A histidine sits in a loop of aspartate 1-decarboxylase from Bacteroidota, amid a patch rich in aspartates and glutamates. That patch, which also takes in part of a helix and a strand, is the target site for a 68-residue minibinder.

The target sequence: MHHNILKAKIHTVRVTEANVKYKGSITIDEDLLDAAKIKKYEQLYINNASNGSRIMTYVLPGKRGSGEVCMNGGAALHAKEGDIVHVLAFCSLSDEELDKHIPLVVFTDENNHIESIEEYL

The starting binder: MRSIEEIKARLKELAGEGDVWVRAYVNRPFKSPEEAERVALSAARQVPEENREEVVRLLLEAVEAKRQ

Here is the predicted structure of the unmutated complex.
């Protein structure tokens, strides 16, 4: 049996731009993606702590070191600059894989730079 | 003083599994020397123990090199 399990979370990033003119996606500083082991085009859930909106979209890499978190197209209708969001990535795991699985959390500062990378124990 | 490129090359040799965070450290700005030191100590925890002291020095040297 396979389960959809939390792979990684980027905890409390601030939206730096919301642009309805772009194709629907979220653009995230590629250093944050690497830290969370998230790949280009990967499906993500975005939980907006500022307004309660929850969406699903795909990710594009942003400029490394920029702290960029840009909500694009339809995603921009669910957030504005300055909103606090959680970025959630999931994976498909078998029953055997679950016993050894530990999700990863990337904690960021107010400018979306890495403060720590932790295991969910 | 080493160039930023020389510092990055040495960091890559020493970082092991910490390579991702060490690269992210070098790519980001810092608001103060105190912040840079605190984050360098945090990033070095993912680096092999025998290399941590040197990695911290190199990370802080990278901050100074970027100011030039």
């Amino acid at each position: 049996m396979h389960h959809n399990i939390l792979k990684a979370k980027i905890h409390t990033v601030r939206v730096t731009e919301a642009n309805v003119k772009y194709k629907g996606s979220i653009t995230i500083d590629e250093d944050l993606l690497d830290a969370a082991k998230i790949k280009k085009y990967e499906q993500l859930y975005i939980n907006n702590a500022s307004n309660g909106s929850r969406i699903m979209t795909y990710v594009l890499p942003g400029k490394r070191g920029s702290g960029e978190v840009c909500m694009n197209g339809g995603a921009a209708l669910h957030a504005k600059e300055g909103d606090i969001v959680h970025v959630l990535a999931f994976c498909s795991l078998s029953d055997e894989e679950l016993d050894k699985h530990i999700p990863l959390v990337v904690f960021t500062d107010e400018n979306n730079h890495i403060e720590s990378i932790e295991e969910y124990l | 003083m080493r160039s930023i490129e020389e510092i990055k090359a040495r960091l890559k040799e020493l970082a092991g599994e910490g390579d991702v965070w060490v690269r992210a450290y070098v790519n980001r700005p810092f608001k103060s020397p105190e912040e840079a030191e605190r984050v360098a100590l945090s990033a070095a925890r993912q680096v092999p123990e025998e290399n941590r002291e040197e990695v911290v020095r190199l990370l802080l040297e990278a901050v100074e090199a970027k100011r030039q």

Every structure here is predicted, and every verdict on binding is computed from those models rather than measured. Each mutant is built from, and compared with, the best binder so far, called the working design.

Which way does changing binder lysine 31 to aspartate shift affinity? Neither way: predicted affinity is about the same, and the substitution is not kept. Lys31, in a loop, forms a salt bridge with the target's Glu110, while aspartate finds no lasting partner. The binder shifts, bringing its Trp21 against target Leu104 and its Arg28 against target Ser116, which may offset the loss.

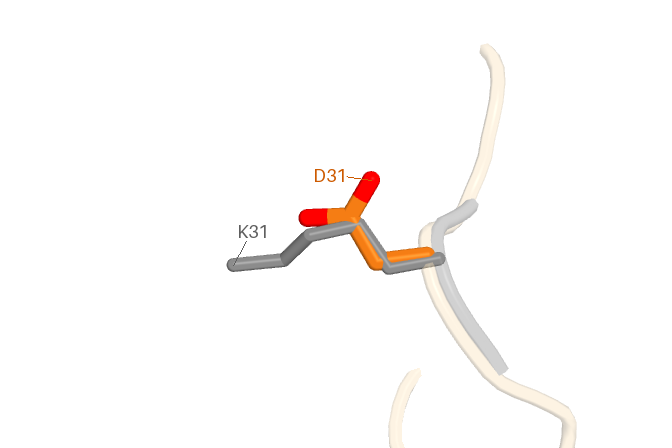
Binder lysine 31 to aspartate, with the old side chain gray and the new one orange; target residues, blue in these close-ups, are too distant to appear here. These views use one predicted model apiece and draw its polar contacts as dashes; the discussion ignores those that don't recur across predictions.

Is binder valine 39 to isoleucine beneficial, detrimental or neutral? It is predicted to be detrimental. Val39, in the third helix, only grazes the target's Ile114, and with isoleucine the binder cannot be placed reliably. There may be no room for the extra carbon, so valine stays.

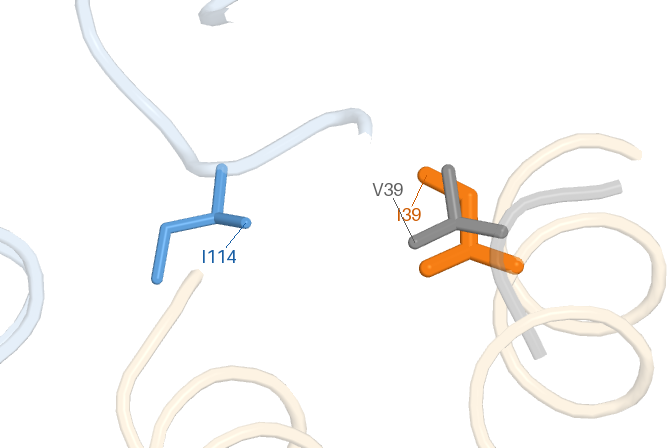
Binder valine 39 to isoleucine, beside target Ile114.

Where does the mutant with binder arginine 28 to tyrosine land relative to the working design? Far below it in predicted binding. From its loop, Arg28 makes a salt bridge with the target's Asp109 and rests against His113, the site's histidine. The mutant has no dependable docked position. Tyrosine could in principle lie against a histidine, but it offers no positive charge to the aspartate.

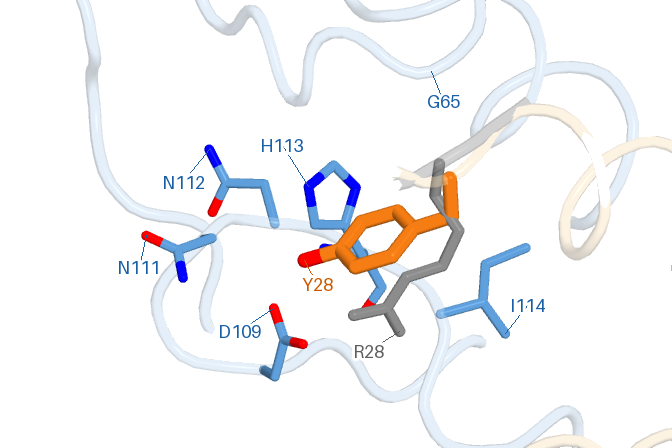
Binder arginine 28 to tyrosine, overlaid on the earlier pose near target Asp109, His113 and Ile114.

Does binder alanine 24 to isoleucine compromise recognition of the target? Yes, modelled recognition suffers badly. Ala24, in the second helix, tucks its methyl group against the target's Asp31. With isoleucine the arrangement of the complex becomes uncertain, suggesting that the surfaces come too close here for a branched side chain.

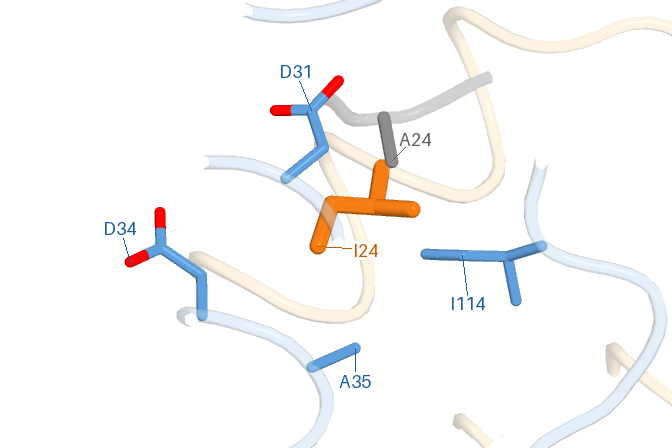
Binder alanine 24 to isoleucine, among target Asp31, Asp34, Ala35 and Ile114.

Would binder proline 29 to isoleucine strengthen the grip on the target? No, the predicted grip is much weaker. Pro29 leans on the target's His113, whereas the mutant yields no convincing complex. Isoleucine may crowd this spot or distort the binder's loop.

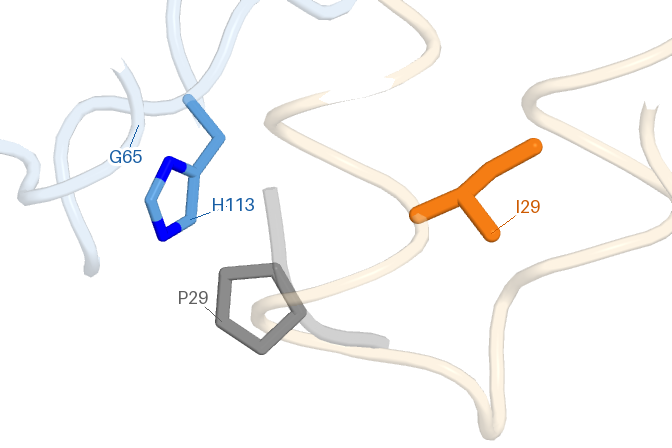
Binder proline 29 to isoleucine, overlaid on the earlier pose near target Gly65 and His113.

In which direction does binder proline 29 to serine move affinity? It is expected to stay roughly level, and proline is retained. Serine gives up the contact with target His113, and the binder shifts so that its Trp21 meets target Leu104. The proline ring thus appears dispensable, which points to bulk or branching as the trouble with isoleucine.

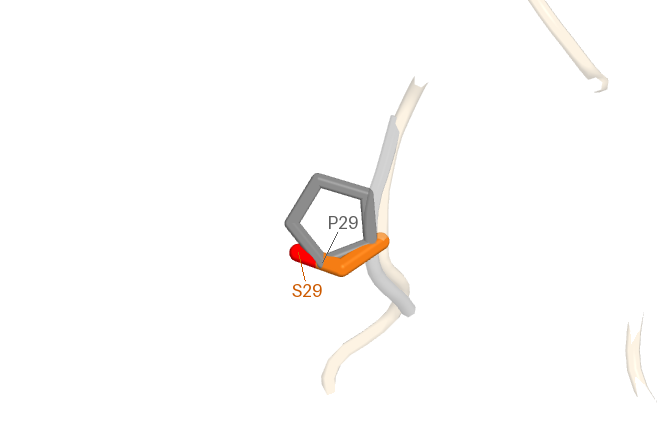
Binder proline 29 to serine, with the old binder overlaid on the new pose and no target residue near enough to draw.

Does binder valine 26 to proline help, harm or make no difference? It greatly harms predicted binding. Val26 has no persistent contact with the target, yet the mutant cannot be docked with confidence. The likely cause lies in the fold: proline lacks the backbone amide hydrogen that a helix uses, and could disrupt the second helix, which carries much of the interface.

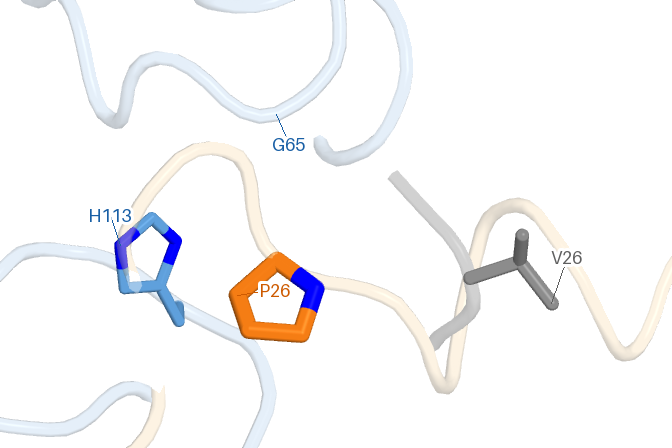
Binder valine 26 to proline, overlaid on the earlier pose near target Gly65 and His113.

How does binder arginine 28 to leucine compare with the working design? Its computed binding falls far short. Arginine's contacts with target Asp109 and His113 give way to an unsettled complex. Leucine, like tyrosine, offers packing surface without charge, so both mutants suggest that the salt bridge matters.

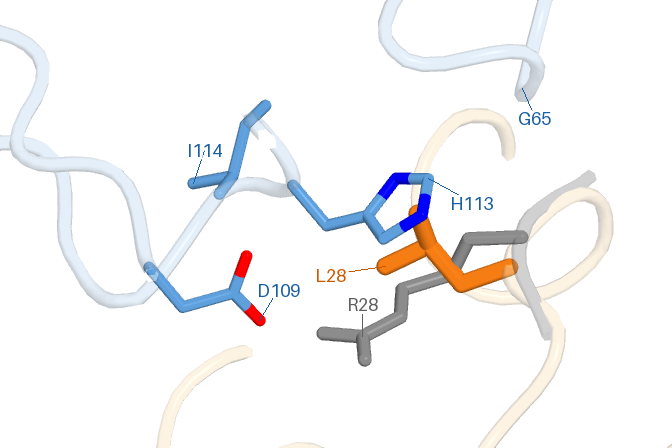
Binder arginine 28 to leucine, overlaid on the earlier pose near target Gly65, Asp109, His113 and Ile114.

Does binder arginine 23 to methionine impair recognition? No, predicted recognition improves, and Met23 enters the working design. Arg23, in the second helix, forms a salt bridge with target Asp34 but also sits near the positive target Arg64. Methionine keeps no regular contact with either. Relief from repulsion plausibly outweighs the lost bridge, a reminder to check all the neighbors of a charged residue.

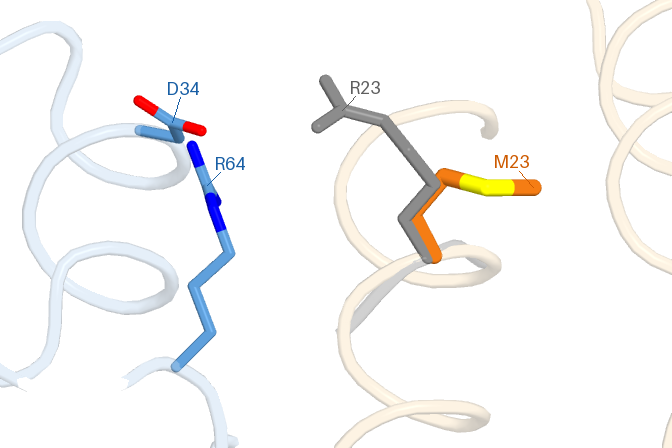
Binder arginine 23 to methionine, beside target Asp34 and Arg64.

Would two binder substitutions together, tryptophan 21 to lysine and glutamine 46 to lysine, tighten the grip? Yes, modelled binding strengthens, and both are carried forward. Trp21, in the second helix, lies across target Ile114, Glu115, Ser116 and Ile117. Lys21 keeps the Ile117 contact and makes a hydrogen bond to the Glu115 backbone.

In a binder loop, Gln46 just brushes target Ile117, while Lys46 has no stable partner. Binder Val20 also loses touch with target Asp34. Added positive charge may suit this acidic surface, but neither substitution can be credited alone.

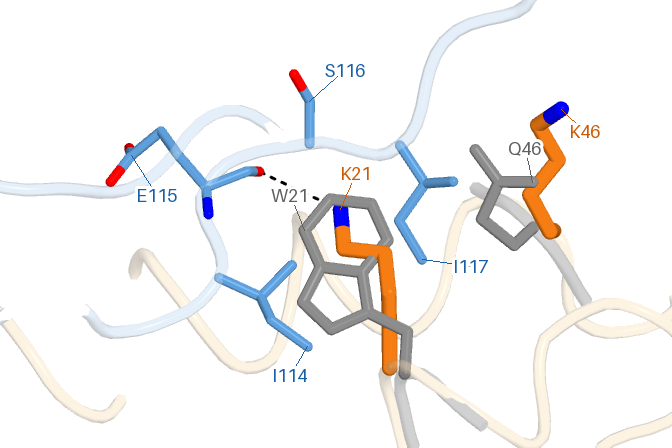
Binder tryptophan 21 to lysine and glutamine 46 to lysine, with target Ile114 through Ile117.

Which way does binder lysine 21 to phenylalanine push affinity? Upward, according to the prediction, so Phe21 joins the working design. The backbone hydrogen bond goes, but the ring covers target Ile114 through Ile117, a stretch whose two isoleucines probably suit a nonpolar partner. Binder Val20 and Pro29 regain contact with target Asp34 and His113, respectively. The gain comes despite binder Glu35 now lying near the similarly charged target Glu115.

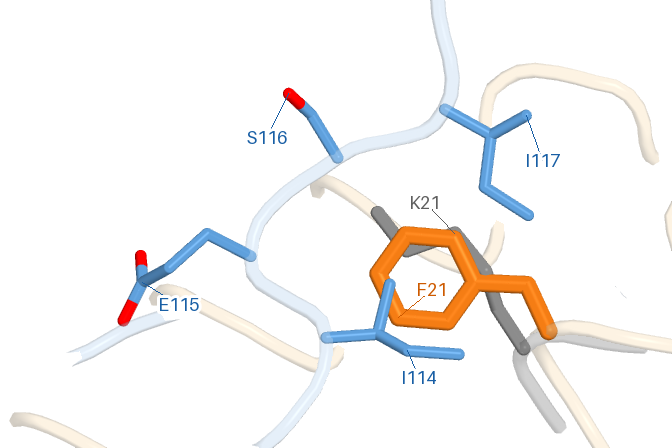
Binder lysine 21 to phenylalanine, beside target Ile114 through Ile117.

Is binder phenylalanine 21 to tryptophan favorable, unfavorable or neutral? Strongly unfavorable for predicted binding, so phenylalanine remains. Its packing along target Ile114 through Ile117 is replaced by a complex with no reliable arrangement. The larger ring may fit less well, but tryptophan touches those same residues in the starting binder, so the contacts do not explain a drop this large.

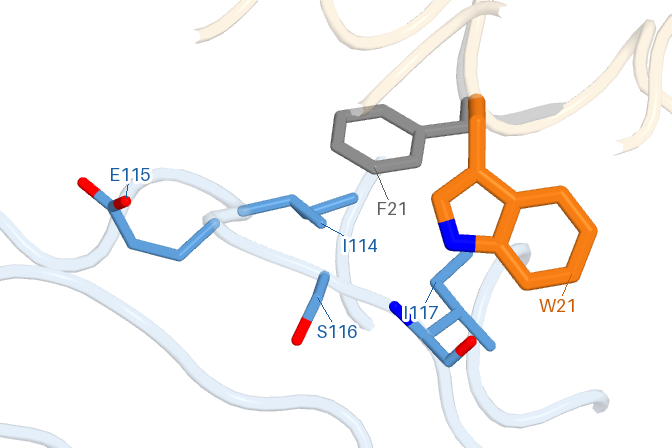
Binder phenylalanine 21 to tryptophan, overlaid on the earlier pose beside target Ile114 through Ile117.

Where does binder alanine 24 to threonine stand against the working design? Far beneath it in modelled binding. Alanine fits against target Asp31, while threonine leaves the binder's placement in doubt. Threonine is smaller and more polar than isoleucine, but both branch next to the backbone, strengthening the case that space is the constraint.

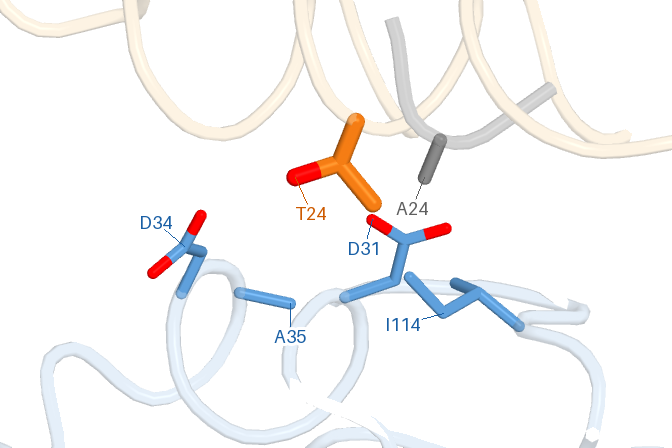
Binder alanine 24 to threonine, among target Asp31, Asp34, Ala35 and Ile114.

Does binder valine 39 to arginine compromise recognition? Yes, the predicted damage is severe. Valine's light touch on target Ile114 is lost, and no trustworthy complex emerges. Arginine might seem a natural match for an acidic site, but this result and the isoleucine mutant both suggest a position with little spare room.

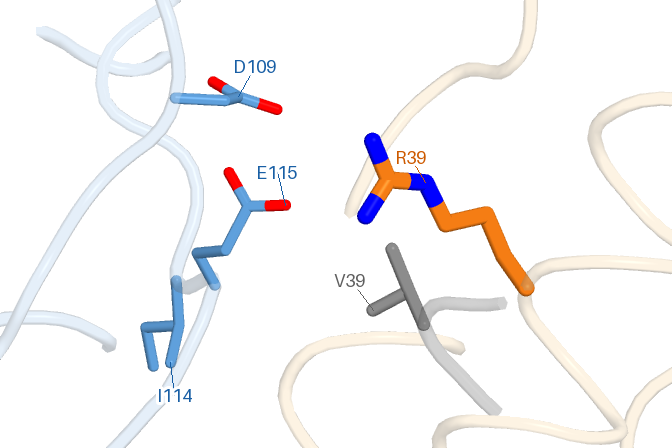
Binder valine 39 to arginine, near target Asp109, Ile114 and Glu115.

Would binder arginine 45 to glutamate give a firmer hold? No, the computed hold weakens. Arg45, in the third helix, forms a salt bridge with target Glu118, whereas glutamate makes no sustained contact and would tend to repel it. Binder Phe21 slips off target Glu115, and binder Pro29 off target His113. Binder Glu35 also moves away from Glu115, but any relief there is apparently too small to compensate.

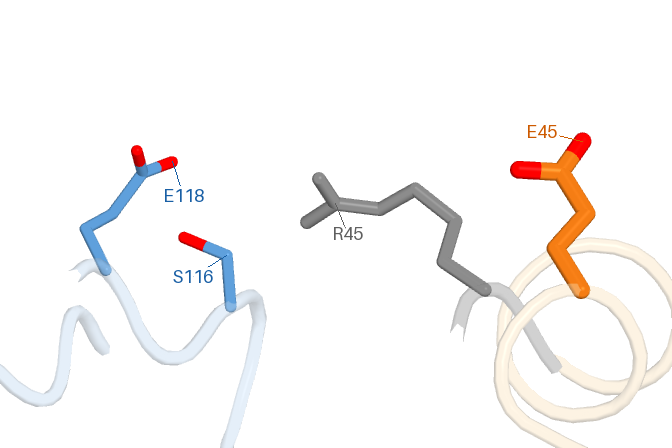
Binder arginine 45 to glutamate, near target Ser116 and Glu118.

In which direction does binder arginine 38 to asparagine send affinity? Predicted affinity drops steeply, so arginine stays. Arg38 reaches from the third helix to form a salt bridge with target Glu115, while the shorter, neutral asparagine holds on to nothing. Binder Val20, Phe21 and Pro29 also lose their respective contacts with target Asp34, Glu115 and His113, suggesting that this bridge helps seat the wider interface.

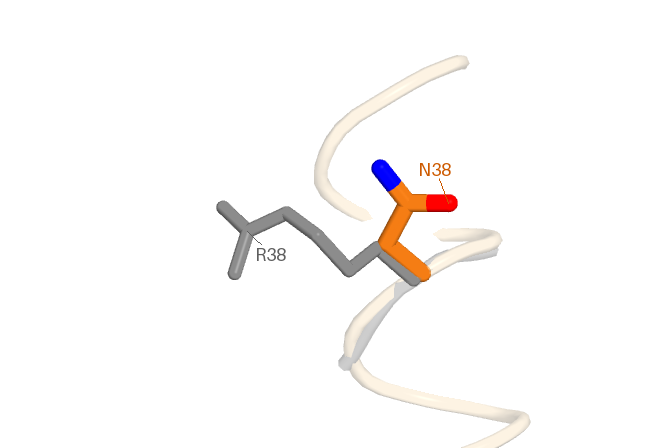
Binder arginine 38 to asparagine, with the old binder overlaid on the new pose and no target residue near enough to draw.

The best design overall carries tryptophan 21 to phenylalanine, arginine 23 to methionine and glutamine 46 to lysine. It is predicted to bind far better than the starting binder, with a confidently modelled interface.

Its sequence: MRSIEEIKARLKELAGEGDVFVMAYVNRPFKSPEEAERVALSAARKVPEENREEVVRLLLEAVEAKRQ

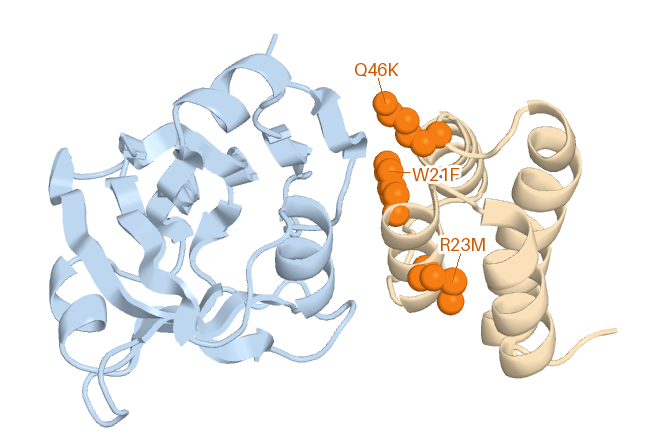
The final complex, with the target pale blue, the binder pale orange and the side chains that differ from the start as orange spheres.

For this target, the predictions favor positive charges aimed at particular acidic residues: binder Arg28 at target Asp109, Arg38 at Glu115, and Arg45 at Glu118. The bridge from binder Lys31 to target Glu110 seems more expendable. They also favor phenylalanine at binder position 21, lying across target Ile114 through Ile117, and an uncharged residue such as methionine at binder position 23, near target Arg64. Binder Val20 adds packing, and binder Asn27 and Ser42 make hydrogen bonds to target Asp31 and the Glu115 backbone, respectively, though no mutant tests these three.

Elsewhere on the binder, the models prefer compact side chains: alanine at 24, proline or serine at 29, and valine at 39. They argue against adding bulk at those positions, putting proline at 26 in the second helix, restoring tryptophan at 21, or giving up any of the three bridging arginines.